The binder covers a patch of a Bdellovibrio cytochrome c domain-containing protein where short helices meet loops, with methionines, alanines and prolines bordered by lysines.

Target sequence: MKQHRAILSTLGLLLILCAPTTHAEMPPSTPARIEAGKALYQKNCLACHGEKGDGAGPAGKMMKPKPRDFKHATFVNGDKPENVLKTIGDGIPGTAMAPFKTLSEDERASLAYYVLFLKNGK

Starting nanobody: QVQLVESGGGLVQAGGSLRLSCTASGYTVSTHNNAWYRQAPGKERELVAAIFSDGDLEYADSVKGRFTISRDNTKNTVSLQMDSLKPEDTAVYYCNALIRFRGSPVPYQFWGQGTQVTVSS

Backbone model:
Amino acid sequence: MKQHRAILSTLGLLLILCAPTTHAEMPPSTPARIEAGKALYQKNCLACHGEKGDGAGPAGKMMKPKPRDFKHATFVNGDKPENVLKTIGDGIPGTAMAPFKTLSEDERASLAYYVLFLKNGK
Amino acid sequence: QVQLVESGGGLVQAGGSLRLSCTASGYTVSTHNNAWYRQAPGKERELVAAIFSDGDLEYADSVKGRFTISRDNTKNTVSLQMDSLKPEDTAVYYCNALIRFRGSPVPYQFWGQGTQVTVSS
């Protein structure tokens, strides 16, 4: 009885934590999501990465290593939307790219799509 | 509260030397990235020299070999030794610090009010 309830509670918590498809899936890329991503980018990213994502933002000149130029640099953790989402959330150890954990996953997804928009033009 | 106060500007003849000093408060210079910028009339503000928290240095090409950035962790100052000065070095020189506060993923730049350097021919 006690062990069954404890197992059920622990299993229920583990099942919630082990439903990765809800955390791993990207929302669709839409014009509205790109616009939301642009607004978040201006507030959180532009100072370092620059308005065009070239790594030449006003604070970026004072960073080491320099912020990534999205068009010309290899994305260390991959350049698919889910990779960029994860990088924004986790940051890049050993660099000044800090984790953006205070943004929601949905907000980070919008940022990821805008970063890729700056990289690819779409 | 972060404050940066520049001193040591003035009028000097071409070929002369000048030492700028930036006294910092509200943060520790040795654990942050600091720089000197300058702005000549009609020009955009440009990076002159940077000293990074890891001790690495960076200089604009136009000042390499003539200018030396340093810091004094005891006095919490960042200095710019300017040797072999030229008329084109005439500008307002600004101290700069890049600071990320705890809990913020976005760093901020802080600026002094600037000090005038005038190099006469």
């Amino acid at each position: 009885m006690k062990q069954h309830r404890a197992i059920l509670s622990t299993l229920g918590l583990l099942l919630i934590l082990c439903a990765p498809t809800t955390h791993a899936e990207m929302p669709p890329s839409t014009p509205a999501r790109i616009e939301a991503g642009k607004a978040l980018y201006q507030k959180n990213c532009l100072a370092c990465h620059g308005e065009k994502g070239d790594g030449a933002g006003p604070a970026g000149k004072m960073m080491k290593p320099k912020p990534r130029d999205f068009k010309h640099a290899t994305f260390v953790n991959g350049d698919k939307p889910e990779n960029v989402l994860k990088t924004i959330g986790d940051g890049i150890p050993g660099t000044a790219m800090a984790p953006f954990k205070t943004l929601s996953e949905d907000e980070r997804a919008s940022l990821a799509y805008y970063v890729l928009f700056l990289k690819n033009g779409k | 509260q972060v404050q940066l106060v520049e001193s040591g500007g003035g009028l000097v003849q071409a070929g002369g030397s000048l030492r700028l000093s930036c006294t910092a408060s509200g943060y520790t210079v040795s654990t942050h990235n600091n720089a000197w910028y300058r702005q000549a009339p009609g020009k955009e503000r440009e990076l002159v020299a940077a000293i990074f928290s890891d001790g690495d240095l960076e200089y604009a090409d136009s000042v390499k070999g003539r200018f030396t950035i340093s810091r004094d962790n005891t006095k919490n100052t960042v200095s710019l030794q300017m040797d072999s000065l030229k008329p084109e070095d005439t500008a307002v020189y600004y101290c700069n610090a890049l600071i990320r506060f705890r809990g913020s993923p976005v760093p901020y730049q802080f600026w002094g009010q600037g000090t005038q350097v005038t190099v006469s021919s």

Residues are numbered sequentially along each chain, not by an antibody scheme. Every structure and every effect on binding described here is computed, not measured.

At the start, the nanobody's Ala35, Tyr37 and Leu98 surround target Met62, and its Asn33 hydrogen-bonds to that residue's backbone. In CDR2, Asp56 and Glu58 form salt bridges with target Lys64 and Lys66, while CDR3 reaches target Asn44, Cys48 and Phe100. Each mutant is made from, and compared with, the parent sequence, meaning the best design so far. Mutations always refer to the binder.

## Mutant 1: L98I

What does L98I do in CDR3?

Prediction: It destabilizes the complex. Binder Leu98 rests against target Met62, and isoleucine also reaches Ala59 and Met63. Nearby contacts shift, with binder Phe52 losing Met63, but they do not clearly explain the decline.

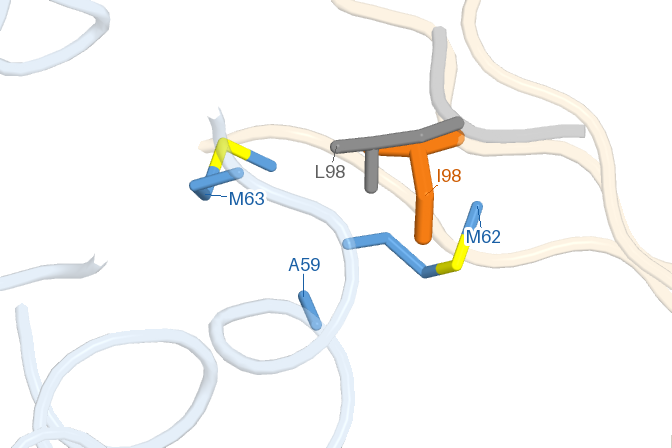
L98I beside target Ala59, Met62 and Met63, with the old side chain gray, the new one orange and target residues blue. Dashes in these pictures mark polar contacts in a single prediction; the discussion ignores those that don't recur across predictions.

## Mutant 2: N34I, L98E, R100I, Q109F

How do N34I, L98E, R100I and Q109F fare together?

Prediction: The complex is strongly destabilized, with no reliable pose. A charge beside target Met62 may be costly, and binder positions 100 and 109 give up side chains that hydrogen-bond to the target backbone. No single mutation can be blamed.

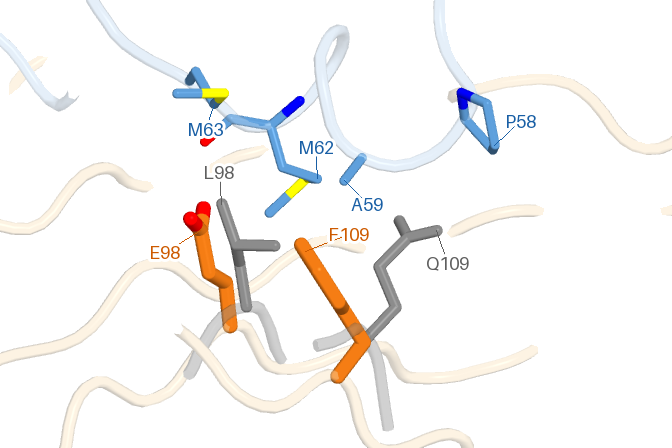
Q109F and L98E, laid onto the parent's pose, near target Pro58, Ala59, Met62 and Met63.

## Mutant 3: R100F

What happens with R100F in CDR3?

Prediction: Stability is essentially unchanged, and the parent sequence stays. Binder Arg100 hydrogen-bonds to the backbone of target Ala96, whereas phenylalanine lies against that alanine. Nonpolar contact seems an even trade for the bond.

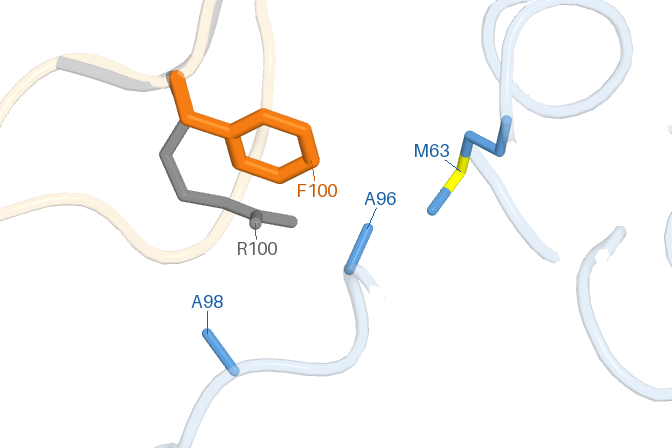
R100F near target Met63, Ala96 and Ala98.

## Mutant 4: Q109M

Does Q109M, late in CDR3, alter the complex?

Prediction: It makes little difference and is not kept. Binder Gln109 touches target Ala59 and hydrogen-bonds to the backbone of Pro58. Methionine, also uncharged and flexible, touches both without the bond, which therefore appears dispensable.

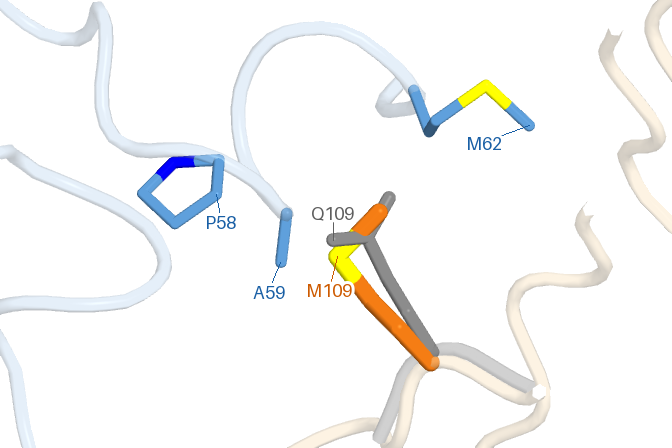
Q109M near target Pro58, Ala59 and Met62.

## Mutant 5: P105F

What follows from P105F in CDR3?

Prediction: The mutation destabilizes the complex and leaves its arrangement uncertain. Binder Pro105 sits against target Phe100. Its ring restricts the backbone, so replacing it may loosen the loop or crowd this contact.

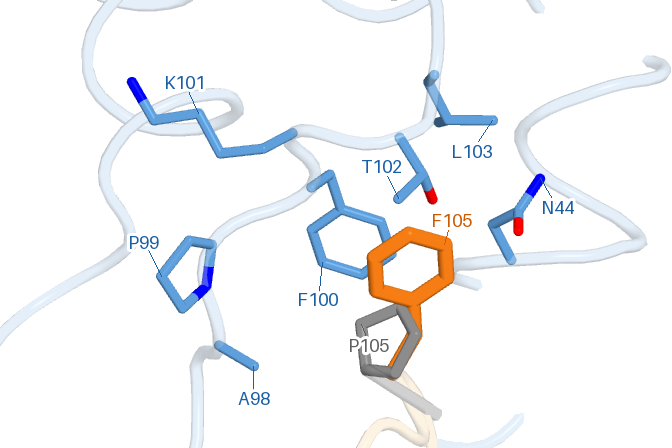
P105F near target Asn44, Pro99 and Phe100.

## Mutant 6: L98F

How does the complex respond to L98F?

Prediction: It is greatly destabilized, and no dependable pose emerges. Binder Leu98 contacts target Met62, and a larger, rigid ring may not fit among the neighbors this parent sequence provides.

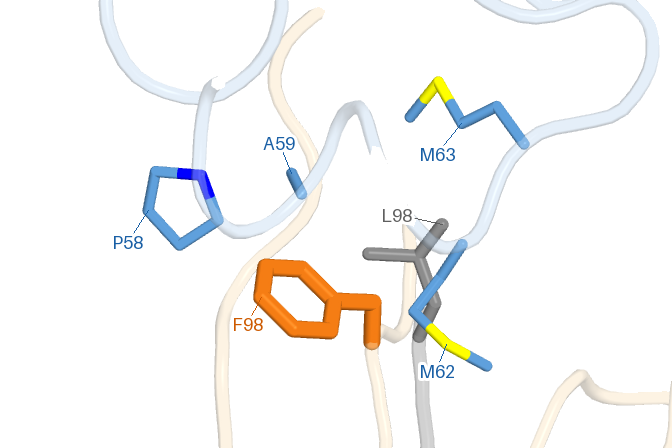
L98F near target Pro58, Ala59, Met62 and Met63.

## Mutant 7: F52M, E58Q, L98T, V106Q

What is the combined effect of F52M, E58Q, L98T and V106Q?

Prediction: The set sharply destabilizes the complex, leaving the binder's placement unresolved. Polar residues replace nonpolar ones facing target Met62, Asn44 and Phe100. The charge that pairs with target Lys66 and the ring beside Met63 and Lys64 also go, so the cause cannot be isolated.

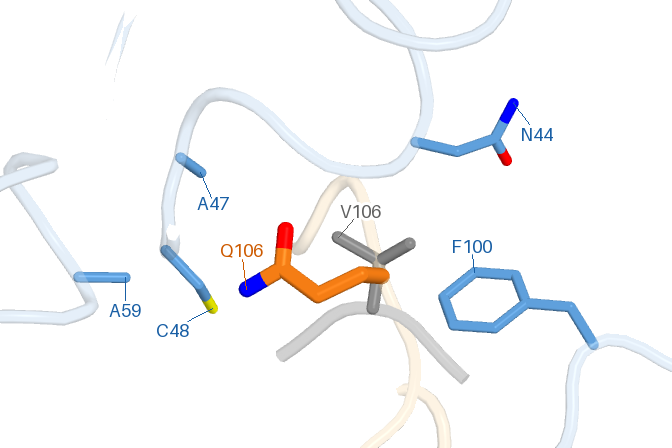
V106Q near target Asn44, Ala47, Cys48 and Phe100.

## Mutant 8: A35F

What does A35F do in CDR1?

Prediction: Destabilization is severe, with no trustworthy pose. Binder Ala35 meets target Met62 with just a methyl group, and phenylalanine probably takes up room the methionine needs.

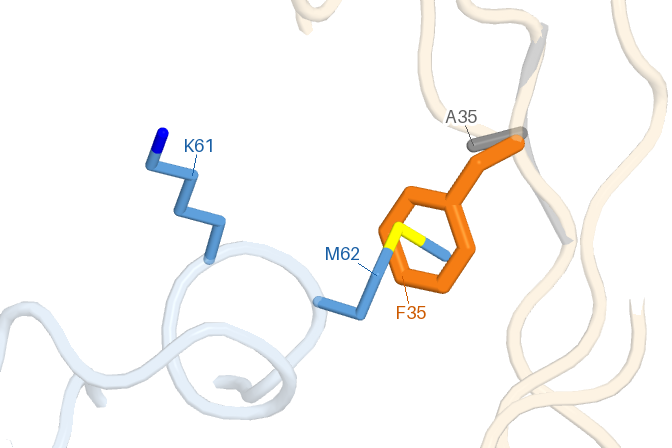
A35F, laid onto the parent's pose, near target Lys61 and Met62.

## Mutant 9: Q109E

How does Q109E compare with the parent sequence?

Prediction: It strongly destabilizes the complex, and the pose becomes uncertain. Glutamate cannot donate the hydrogen bond to target Pro58, but neither can the tolerated methionine. A negative charge next to a backbone carbonyl and a nonpolar surface is the likelier problem.

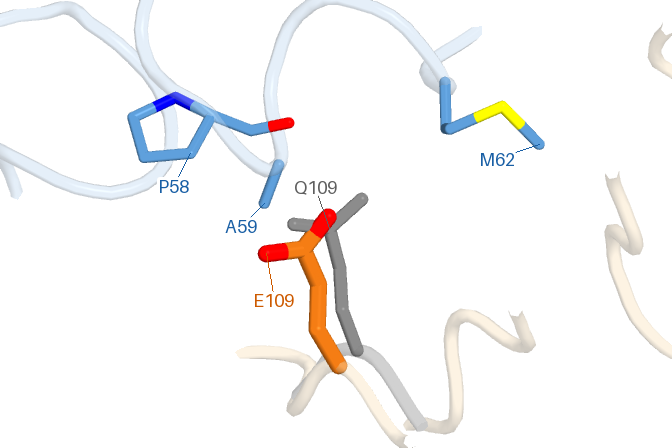
Q109E near target Pro58, Ala59 and Met62.

## Mutant 10: R100I, P105Y, V106G, Q109F

What if CDR3 carries R100I, P105Y, V106G and Q109F?

Prediction: Stability falls steeply, and no convincing pose remains. Both binder residues that face target Phe100 change, as do those bonding to the backbone of Ala96 and Pro58. Losing a proline while gaining a glycine could make the loop too flexible, though the effects are not separable.

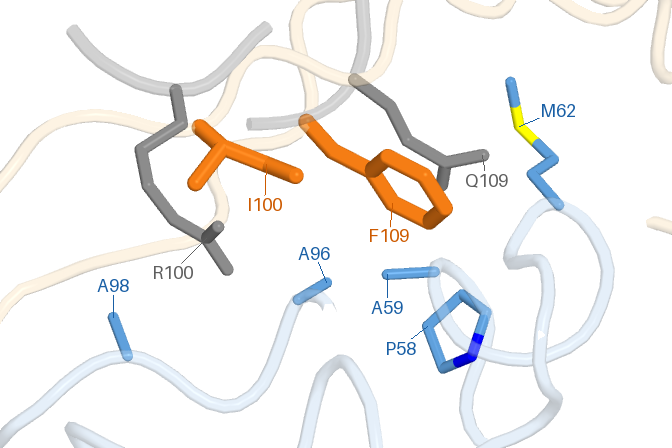
Q109F and R100I near target Pro58, Ala59, Ala96 and Ala98.

## Mutant 11: A50P, F52R, N96Y, R100Y

What do A50P, F52R, N96Y and R100Y do together?

Prediction: They stabilize the complex, and this mutant becomes the parent sequence. Binder Ala50 and Asn96 only graze target Met62, whereas Pro50 and Tyr96 lie against it. Tyr96 also meets target Pro58 and hydrogen-bonds to the backbone of Ala59. Binder Arg52 bonds to the backbone of Met62 and, like the phenylalanine it replaces, touches target Lys64, despite their like charges. Binder Tyr100 loses the arginine's bond to target Ala96 and makes little contact.

Elsewhere, framework Tyr37 gains a hydrogen bond to the backbone of target Pro58, and framework Leu47 reaches target Lys61. Binder Asn33 loses its bond to Met62, and Glu58 its salt bridge to Lys66. Fuller enclosure of Met62 plausibly outweighs the losses, but the credit belongs to the set.

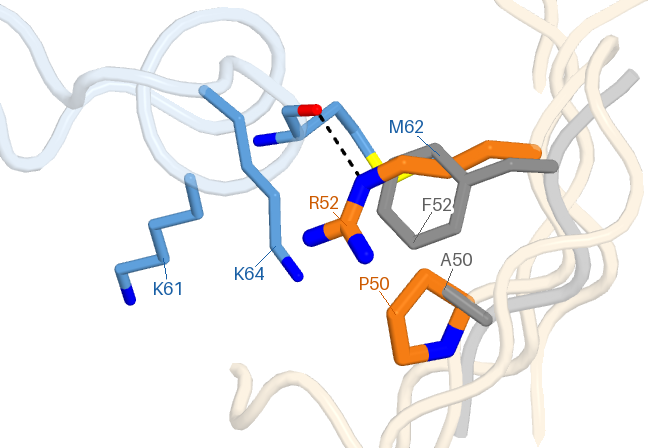
F52R and A50P near target Lys61, Met62 and Lys64, with the old binder laid onto the new pose.

## Mutant 12: N33S, D56E, L98N, V106L

How does the new parent take N33S, D56E, L98N and V106L?

Prediction: The complex is heavily destabilized, with no reliable arrangement. Asn98 puts a polar amide where the binder meets target Ala59 and Met62, which is one possible cause. Longer side chains might also upset the salt bridge to target Lys64 or the fit against Asn44 and Phe100.

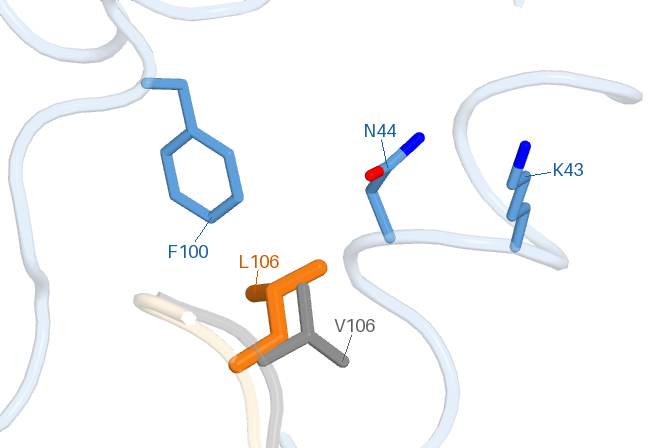
V106L near target Lys43, Asn44 and Phe100.

## Mutant 13: P50I, R52E, Y96L, Q109Y

What comes of P50I, R52E, Y96L and Q109Y?

Prediction: A large destabilization results, and the pose is in doubt. Glu52 might be expected to suit target Lys64, but neither it nor Leu96 has a side chain able to donate the parent's hydrogen bonds to target Met62 and Ala59. Bulk also grows beside target Met62 and Ala47, so the cause remains open.

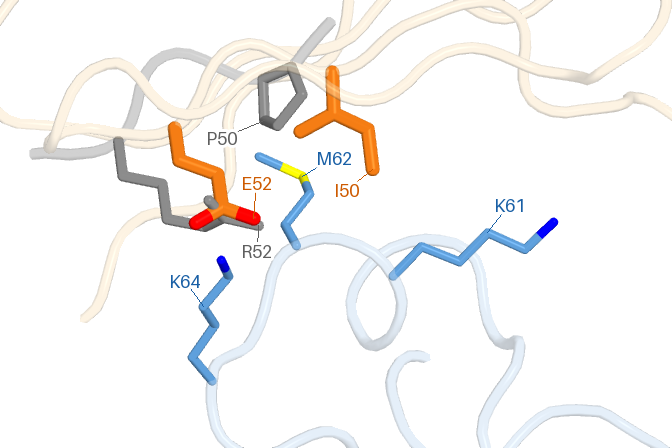
R52E and P50I near target Lys61, Met62 and Lys64.

## Mutant 14: Q109R

What difference does Q109R make?

Prediction: It destabilizes the complex markedly, and no clear pose is found. In this parent, binder Gln109 rests against target Ala47, where arginine may be too long or too charged. Together with Q109E and Q109M, this suggests a preference for an uncharged side chain.

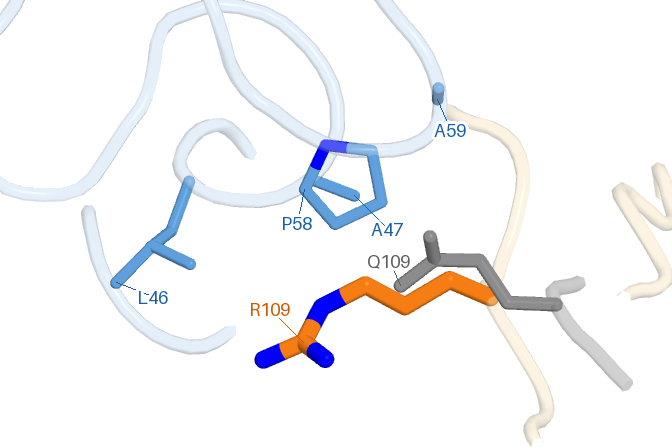
Q109R near target Leu46, Ala47, Pro58 and Ala59.

## Mutant 15: L98F

What does L98F do in the current parent sequence?

Prediction: Here it stabilizes the complex and is carried forward. Binder Phe98 keeps leucine's contacts with target Ala59 and Met62 and adds Met63. Binder Leu47 now reaches Met62, and Tyr96 adds side-chain contact with Ala59. The same mutation is strongly destabilizing in mutant 6, so the changes from mutant 11 presumably create a setting that suits the ring.

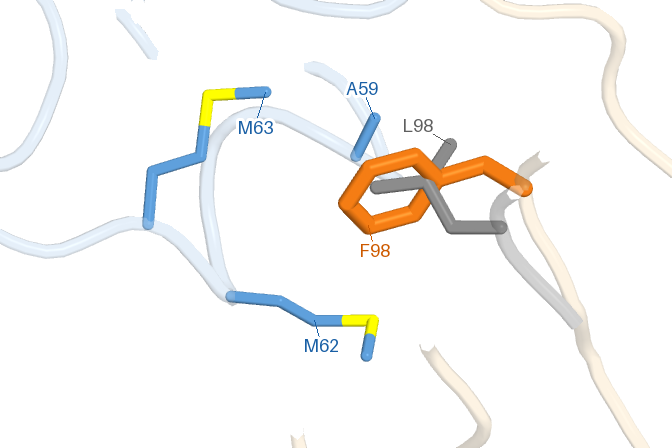
L98F near target Ala59, Met62 and Met63.

## Mutant 16: R52F, Y96N, Y100R, Q109E

What happens when R52F, Y96N and Y100R restore starting residues alongside Q109E?

Prediction: The complex is strongly destabilized, so the parent sequence stays. Binder Phe52 touches target Met62 and Lys64 without arginine's hydrogen bond, and Asn96 gives up tyrosine's hold on Pro58 and Ala59. Binder Glu109 finds no steady partner, while Tyr37 and Leu47 lose target Pro58 and Lys61. Restored bonds from binder Arg100 to target Ala96 and from Asn33 to Met62 apparently cannot compensate. Because Q109E alone is damaging in mutant 9, the reversions cannot be assigned the blame.

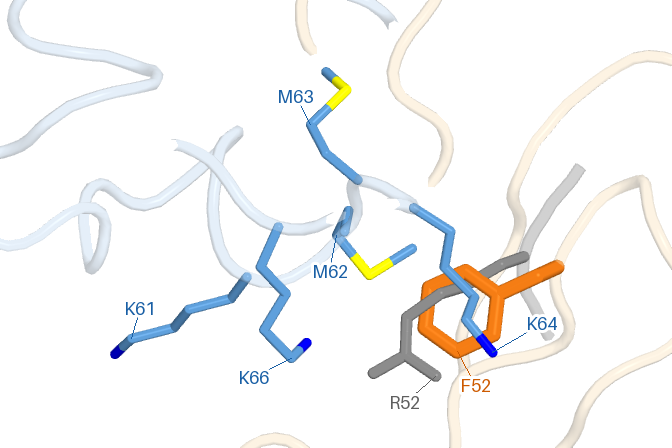
R52F near target Met62, Met63 and Lys64, with the old binder laid onto the new pose.

## The resulting design

The best design is mutant 15, carrying A50P, F52R, N96Y, L98F and R100Y. Its complex is predicted to be far more stable than the starting one, and its interface is modelled with confidence.

Final sequence: QVQLVESGGGLVQAGGSLRLSCTASGYTVSTHNNAWYRQAPGKERELVAPIRSDGDLEYADSVKGRFTISRDNTKNTVSLQMDSLKPEDTAVYYCYAFIYFRGSPVPYQFWGQGTQVTVSS

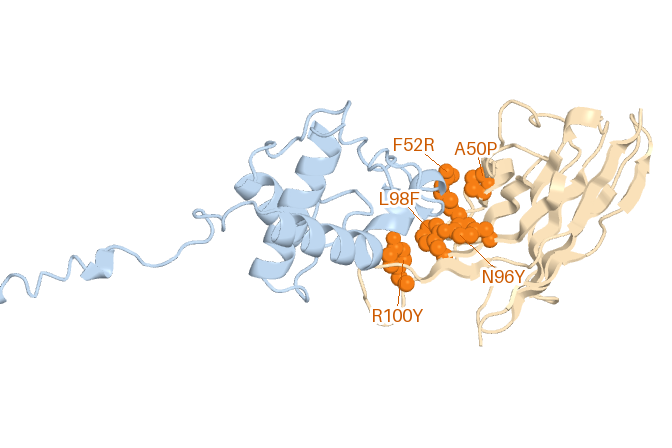
The whole final complex, with the target pale blue, the binder pale orange and side chains that differ from the start as orange spheres.

## What this target wants

The predictions favor a close, largely nonpolar enclosure for target Met62, built from binder Ala35, Leu47, Pro50, Tyr96 and Phe98. Position 35 does best small, and a ring at 98 helps only once the mutations of mutant 11 are present. Around this core, the favored design hydrogen-bonds to the target backbone through Tyr37, Arg52 and Tyr96, and offers acidic Asp56 and Glu58 to target Lys64. Most of these residues are not tested singly.

In CDR3, the predictions support keeping Pro105 and Val106 against target Phe100, with Pro107 beside target Cys48. Binder position 100 accepts arginine or an aromatic ring, and 109 accepts glutamine or methionine. They argue against bulk at 35, phenylalanine at 105, isoleucine at 98 in the starting design, and either charge at 109. Polar residues at 98 also look unfavorable, though they appear only alongside other mutations.